# Fitting a nanobody to a stress-response A/B barrel protein

A site made of helix, loop and strand asks a binder to cover nonpolar patches while satisfying the polar groups between them. The stress-response A/B barrel domain-containing protein of *Tetrasphaera japonica* posed this problem, with prolines and valines lying among glutamines and charged side chains. All structures and binding effects here were computed, not measured, and may be mistaken.

Target sequence: MPDPGGHEPKPTRSLTHSTADGRKDTIMAIQQVTLSWLKEPDNEDHIRRLTEAAEKLKEIPGVCEVSIHPCARLGRPSQDETFHSALVVRFESAEAARAYGPHPLHVRAAELSQELTTQVRSYSYEL

Starting nanobody: QVQLQESGGGLVQAGGSLRLSCAASGTLFNVDFTGWYRQAPGKEREFVAAIDHRDRLFYADSVKGRFTISRDNAKNTVYLQMNSLKPEDTAVYYCAVRLYDVAEPLPKVYWGQGTQVTVSS

Structure prediction before any mutation:
């Protein structure tokens, strides 16, 4: 069976080239990881509702990929394994990442997070 | 606690103008954005406009060129100037603010109670 080729490789910032003449054309993709601590970690309905809201984030202009994952509990003492899920969002640009905040699908997800979690930590970085 | 109060709604003829105000009271730490949203009966809430902590402006395509969001920090108030109003702009308009604080590990969205805008043809 051929490999399922369903994932687009993420562009990286370092793929831009500075030519010998010094010209740069850089499109800086942004990735955001949001770690969540759930009020009721075993509540399957809460997990389903968060997952459904996360999946709708792909409809927001400039959002390239969205996924949500449970914490991998590897038993490594240097890792914080207290969070319950990680939401990963890739944006085509910093401008797209900024416009994402007030978008109603994100606001709806944020409201649901406010209802169902005790803590979130969010990090955005360049790709 | 943050409390938001919208005002400035009302009945206006198509082509007219209204200015909505969102006055905030209470403790405002680390505002991410203040936004305007609207909801017509039987429809989902939709985004209208937002202004973030660095005065970046965001507009829905349906209102660009007609609506302007602005902020008066002295009055702790965000405005929505609505020009060239159309019957499809009829809705309850809500403001929302999203706050965060490093010491409070959960960002929160606060909503006003809404102000009715009705645009007659």

Residues are numbered sequentially along each chain, not by an antibody scheme. Each variant was built from the parent sequence, meaning the best design so far, and all edits were in the binder.

## CDR3 at the strand and CDR2 at the helix

The Pro105→Tyr variant was predicted to bind far more strongly than the starting design. In CDR3, the third binding loop, proline had rested against target Gln119 and shared a backbone hydrogen bond with target Val120. Tyrosine only grazed both. Elsewhere, binder Arg98 gained a hydrogen bond to target His106, and binder Phe33 left target Val107. The local contacts did not explain the gain, though removing a rigid proline may have let the loop settle differently. This variant became the parent sequence.

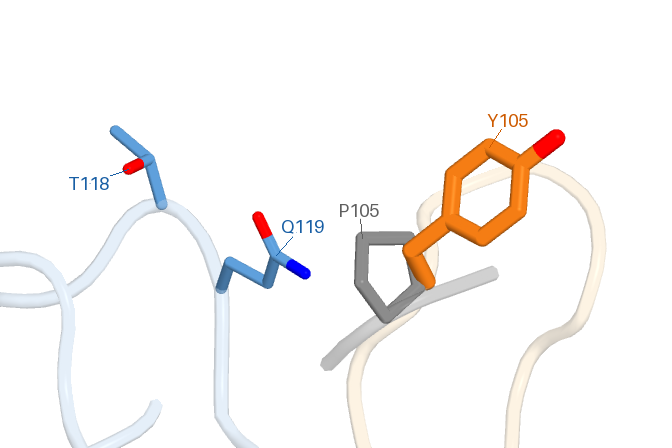
Pro105→Tyr near target Thr118 and Gln119, with the old side chain gray, the new one orange and target residues blue. Each close-up shows one of several predicted models, with close polar atoms joined by dashes; a bond that most other predictions lack is treated as absent in the text.

With Phe58→Leu + Tyr105→Phe in place, modelled binding was about the same, and the parent sequence stood. In CDR2, leucine kept the contact with target Ala99 but lost that with target Arg98. Phe105, like tyrosine, merely brushed the strand. Unless the edits offset each other, neither the ring at 58 nor the hydroxyl at 105 mattered much.

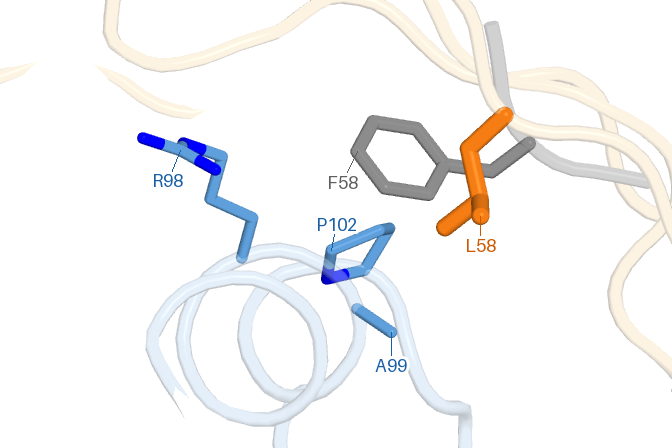
Phe58→Leu beside target Arg98, Ala99 and Pro102.

## Around target Pro102 and Gln114

Phe33→Tyr + Lys108→Glu was predicted to weaken binding greatly and was discarded. In CDR1, Tyr33 still lay against target Gly101 and Pro102 and added a hydrogen bond to the Gly101 backbone. In CDR3, Glu108 scarcely reached target Gln114, where lysine had packed, and binder Arg98 lost its bond to target His106. An added hydrogen bond evidently did not guarantee a net gain.

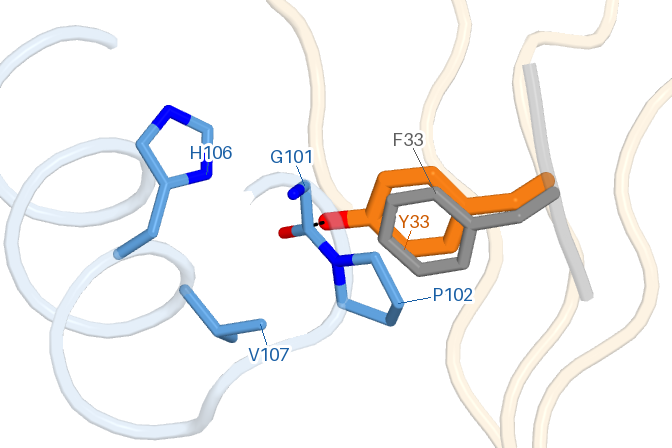
Phe33→Tyr among target Gly101, Pro102, His106 and Val107.

With Lys108→Glu alone, computed binding weakened, so lysine stayed. Glutamate packed against target Gln114 as lysine had, and binder Phe33 regained target Val107, so lost packing was no explanation. A negative charge may have been unwelcome near the helix bearing target Glu111. The milder loss also implied that Tyr33 had added to the harm in the preceding pair.

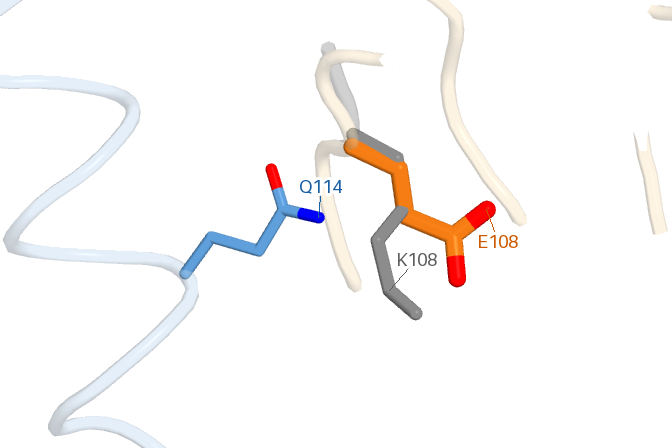
Lys108→Glu next to target Gln114.

## Target Arg98 and the strand edge

The Phe58→Val + Leu106→Asn variant was a far weaker binder in prediction and was dropped. Val58 kept target Ala99 but lost target Arg98. In CDR3, Leu106 had covered target Thr118, Gln119 and Val120, whereas asparagine only skimmed Thr118. The bond from binder Arg98 to target His106 also disappeared. Since a similar loss of contact at 58 had been tolerated earlier, uncovering the strand was the likelier cause, though it was not isolated.

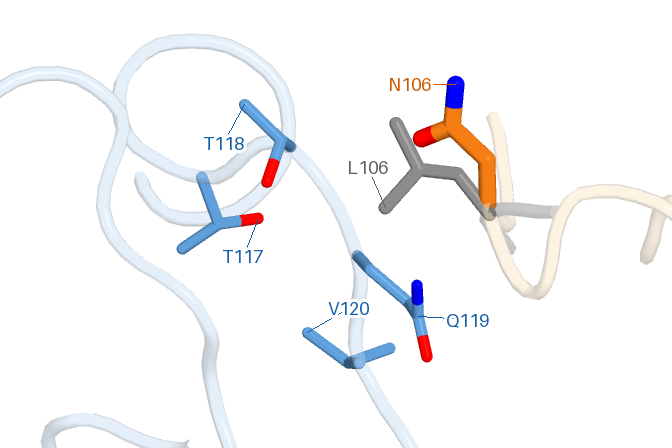
Leu106→Asn along target Thr117, Thr118, Gln119 and Val120.

Carrying Arg56→Leu + Lys108→Arg, the nanobody was expected to bind less well, and neither edit was kept. Arg56 in CDR2 had packed against target Arg98 despite their like charges. Leucine gave up most of that contact, and binder Arg54 now lay close to the same target arginine, so the repulsion may simply have moved. Arg108 preserved the packing against target Gln114.

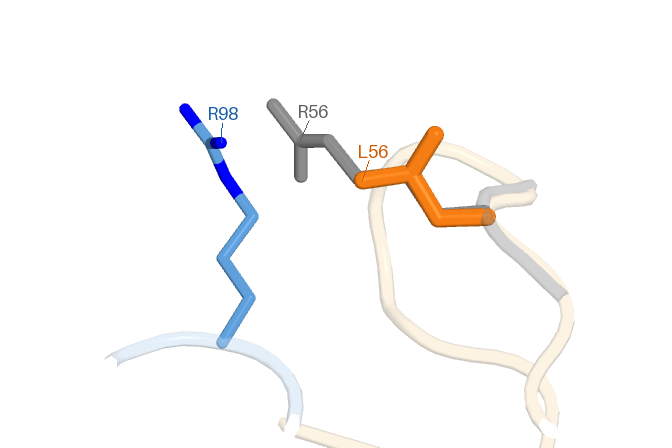
Arg56→Leu opposite target Arg98.

Phe58→Tyr + Tyr105→Lys was predicted to strengthen binding, and both edits entered the parent sequence. Tyr58 lay on target Arg98 and Ala99 just as phenylalanine had. Lys105 restored the packing against target Gln119 and the backbone hydrogen bond with target Val120. Proline had made those contacts too, so lysine perhaps offered the same pairing with less constraint on the loop.

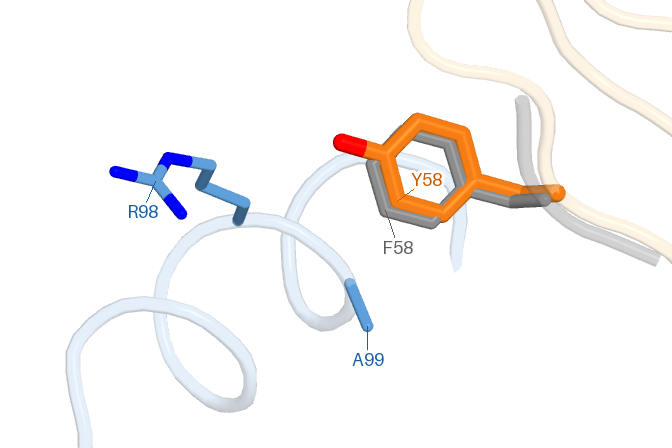
Phe58→Tyr against target Arg98 and Ala99.

With Asp32→Glu + Tyr58→Phe, modelled binding held roughly steady, and the parent sequence kept Asp32 and Tyr58. Neither acid at CDR1 position 32 made lasting contact with the target, and either ring at 58 covered target Arg98 and Ala99. The hydroxyl therefore seemed dispensable, which pointed to Lys105 as the likelier source of the preceding gain.

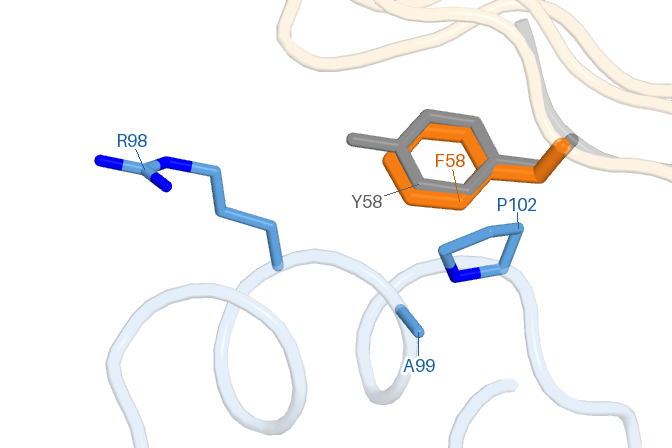
Tyr58→Phe beside target Arg98, Ala99 and Pro102.

## From target Pro102 along the helix to Val120

The Ala50→Pro + Val109→Ile variant was computed to be the weaker binder and was set aside. Pro50 in CDR2 still met target Pro102, which lost binder Phe47 and gained binder Tyr58 as a neighbor. Ile109 in CDR3 kept its backbone hydrogen bond to target Gln114 and added contact with target Val107. Proline may have disturbed the fit around target Pro102, but either edit could have been responsible.

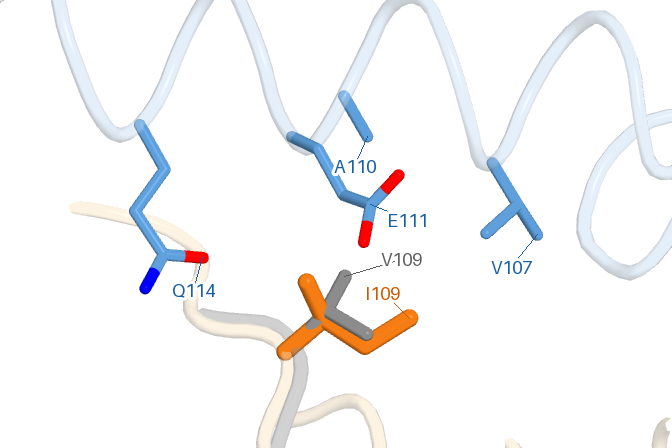
Val109→Ile facing target Val107, Ala110, Glu111 and Gln114.

With Phe33→Thr + Pro107→Leu in place, predicted binding was far worse, and the parent sequence stood. The small threonine hardly reached target Pro102, and binder Arg98 took over the contact with target Gly101. In CDR3, Leu107 met target Ala110 instead of Val120, while binder Leu106 lost target Thr117 and Val120. Both the aromatic cover on the target loop and the hold on the strand appeared to suffer.

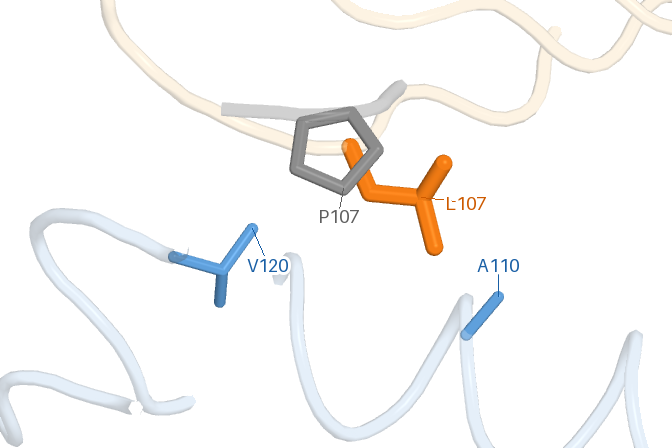
Pro107→Leu with target Ala110 and Val120.

Tyr100→Ile + Val109→Thr was expected to weaken binding sharply and was not retained. CDR3 position 100 lost its light touch on target Val120, and Thr109 lost the backbone hydrogen bond to target Gln114. Binder Lys105 shifted from target Gln119 and Val120 to Arg121, and binder Pro107 also left Val120. These side-chain changes seemed to have displaced much of the loop.

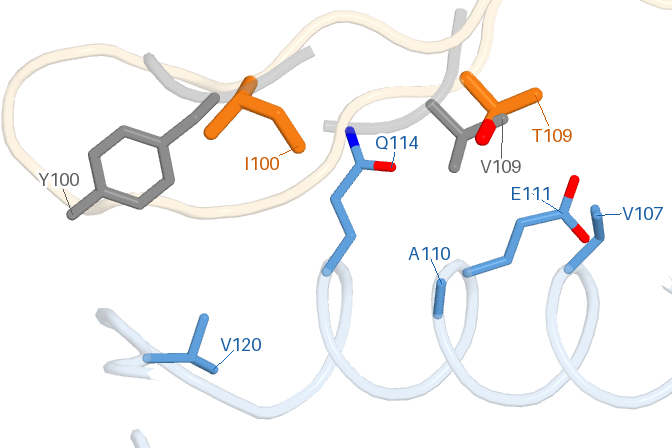
Tyr100→Ile + Val109→Thr near target Val107, Ala110, Glu111, Gln114 and Val120.

With Ala50→Ile + Arg98→Asn, computed binding fell steeply, and the pair was rejected. The shorter Asn98 in CDR3 lost arginine's hydrogen bond to target His106. Ile50 still touched target Pro102, but binder Phe47 no longer did, and binder Tyr58 lost target Ala99. Phe47 had now lost this contact in both variants that enlarged Ala50, suggesting crowding.

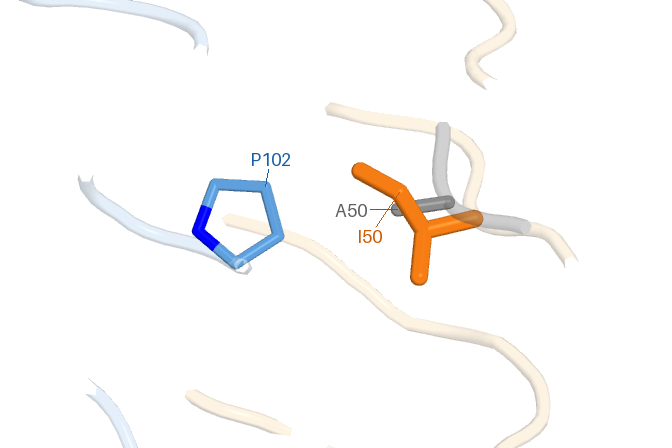
Ala50→Ile against target Pro102.

The Tyr100→Gly variant was predicted to be a much weaker binder, so tyrosine stayed. Only a glancing contact with target Val120 vanished, and binder Phe33 even gained target Val107. The contacts did not account for so large a loss. Tyrosine may have supported the shape of CDR3, which flexible glycine could not.

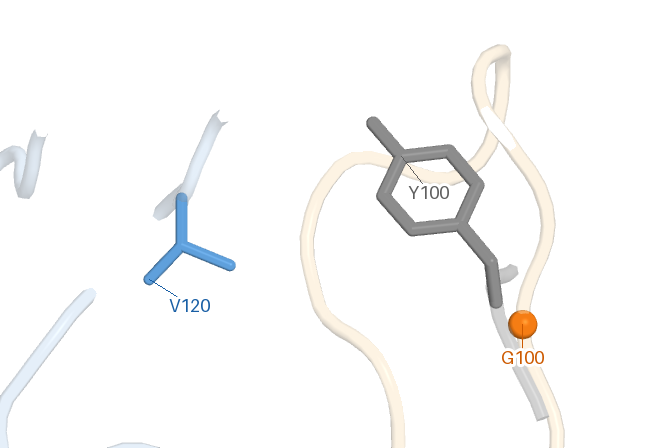
Tyr100→Gly near target Val120.

## The target loops on either side of the helix

With Leu106→Lys + Lys108→Leu in place, the nanobody was modelled to bind better, and this variant became the parent sequence. Lys106 kept contact with target Gln119 and Val120, traded packing on Thr117 and Thr118 for Gln114, and hydrogen-bonded to the backbones of Gln114 and Thr117. An amine on a long side chain can reach free carbonyls at a helix end, which may have outweighed the like charge of nearby target Lys39. Leu108 still packed against target Gln114. The two contributions were not separated.

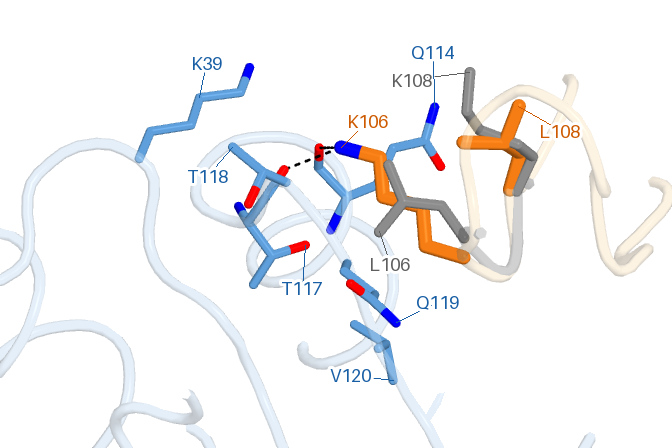
Leu106→Lys + Lys108→Leu among target Lys39, Gln114, Thr117, Thr118, Gln119 and Val120.

Phe33→Val + Tyr100→Trp was predicted to weaken binding greatly and was discarded. Valine lost target Gly101 and only grazed Pro102, and binder Arg98 again moved onto Gly101. Trp100 touched target Val120 as lightly as tyrosine had, while binder Lys106 lost its packing against target Gln114. The resemblance to the Thr33 variant suggested that a small branched side chain could not replace the ring, although tryptophan may also have been costly.

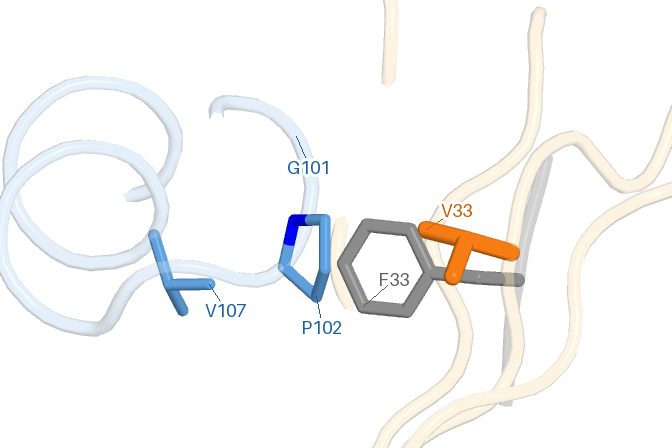
Phe33→Val beside target Gly101, Pro102 and Val107.

With Lys106→Phe, computed binding dropped sharply, and lysine was retained. Phenylalanine lay across target Gln114 and Thr117 through Val120 and removed the like-charge pairing with target Lys39, but it could not supply the amine's hydrogen bonds. Binder Lys105 also lost its packing against target Gln119 and its backbone bond with Val120. Broad nonpolar contact apparently could not replace these polar anchors.

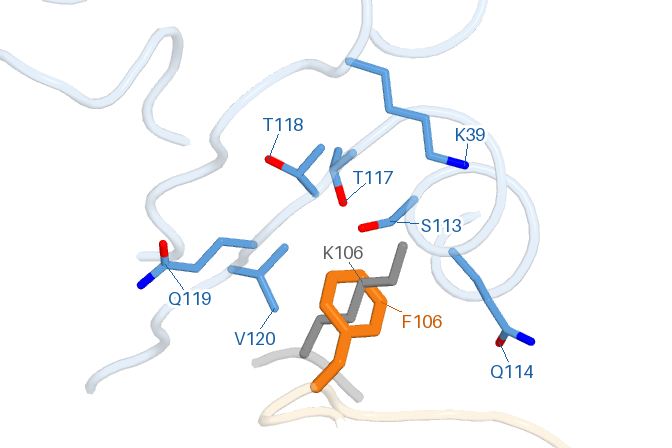
Lys106→Phe among target Lys39, Ser113, Gln114 and Thr117 through Val120.

## The whole interface

The best design carried Phe58→Tyr + Pro105→Lys + Leu106→Lys + Lys108→Leu. Its interface was modelled with confidence, and it was predicted to bind far better than the start.

Final nanobody: QVQLQESGGGLVQAGGSLRLSCAASGTLFNVDFTGWYRQAPGKEREFVAAIDHRDRLYYADSVKGRFTISRDNAKNTVYLQMNSLKPEDTAVYYCAVRLYDVAEKKPLVYWGQGTQVTVSS

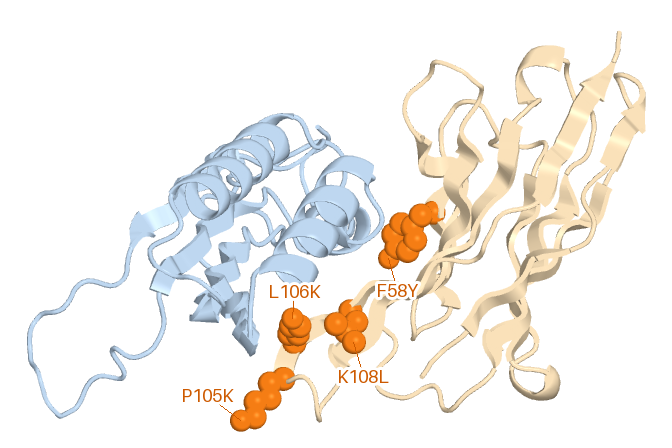
The final complex, with the target pale blue, the binder pale orange and side chains that differ from the start as orange spheres.

The predictions favored a CDR3 anchored by hydrogen bonds involving backbone: Lys105 to target Val120, Lys106 to target Gln114 and Thr117, and Val109 to target Gln114. They also favored keeping binder Arg98, Tyr100 and Pro107, with leucine accepted at 108. Around target Pro102, they preferred the binder's Phe33 and Phe47 rings with a small Ala50, while position 58 tolerated phenylalanine, tyrosine or leucine. The unedited framework contributed Tyr37 and Trp111 against target Val107, along with salt bridges from Glu44 to target Arg108 and from Arg45 to target Glu111.

The clearest things to avoid in the binder, each predicted to be harmful alone, were glycine at 100, phenylalanine at 106 and glutamate at 108. Paired edits argued less directly against replacing Phe33 or Arg56, enlarging Ala50, and placing short polar side chains at 106 or 109.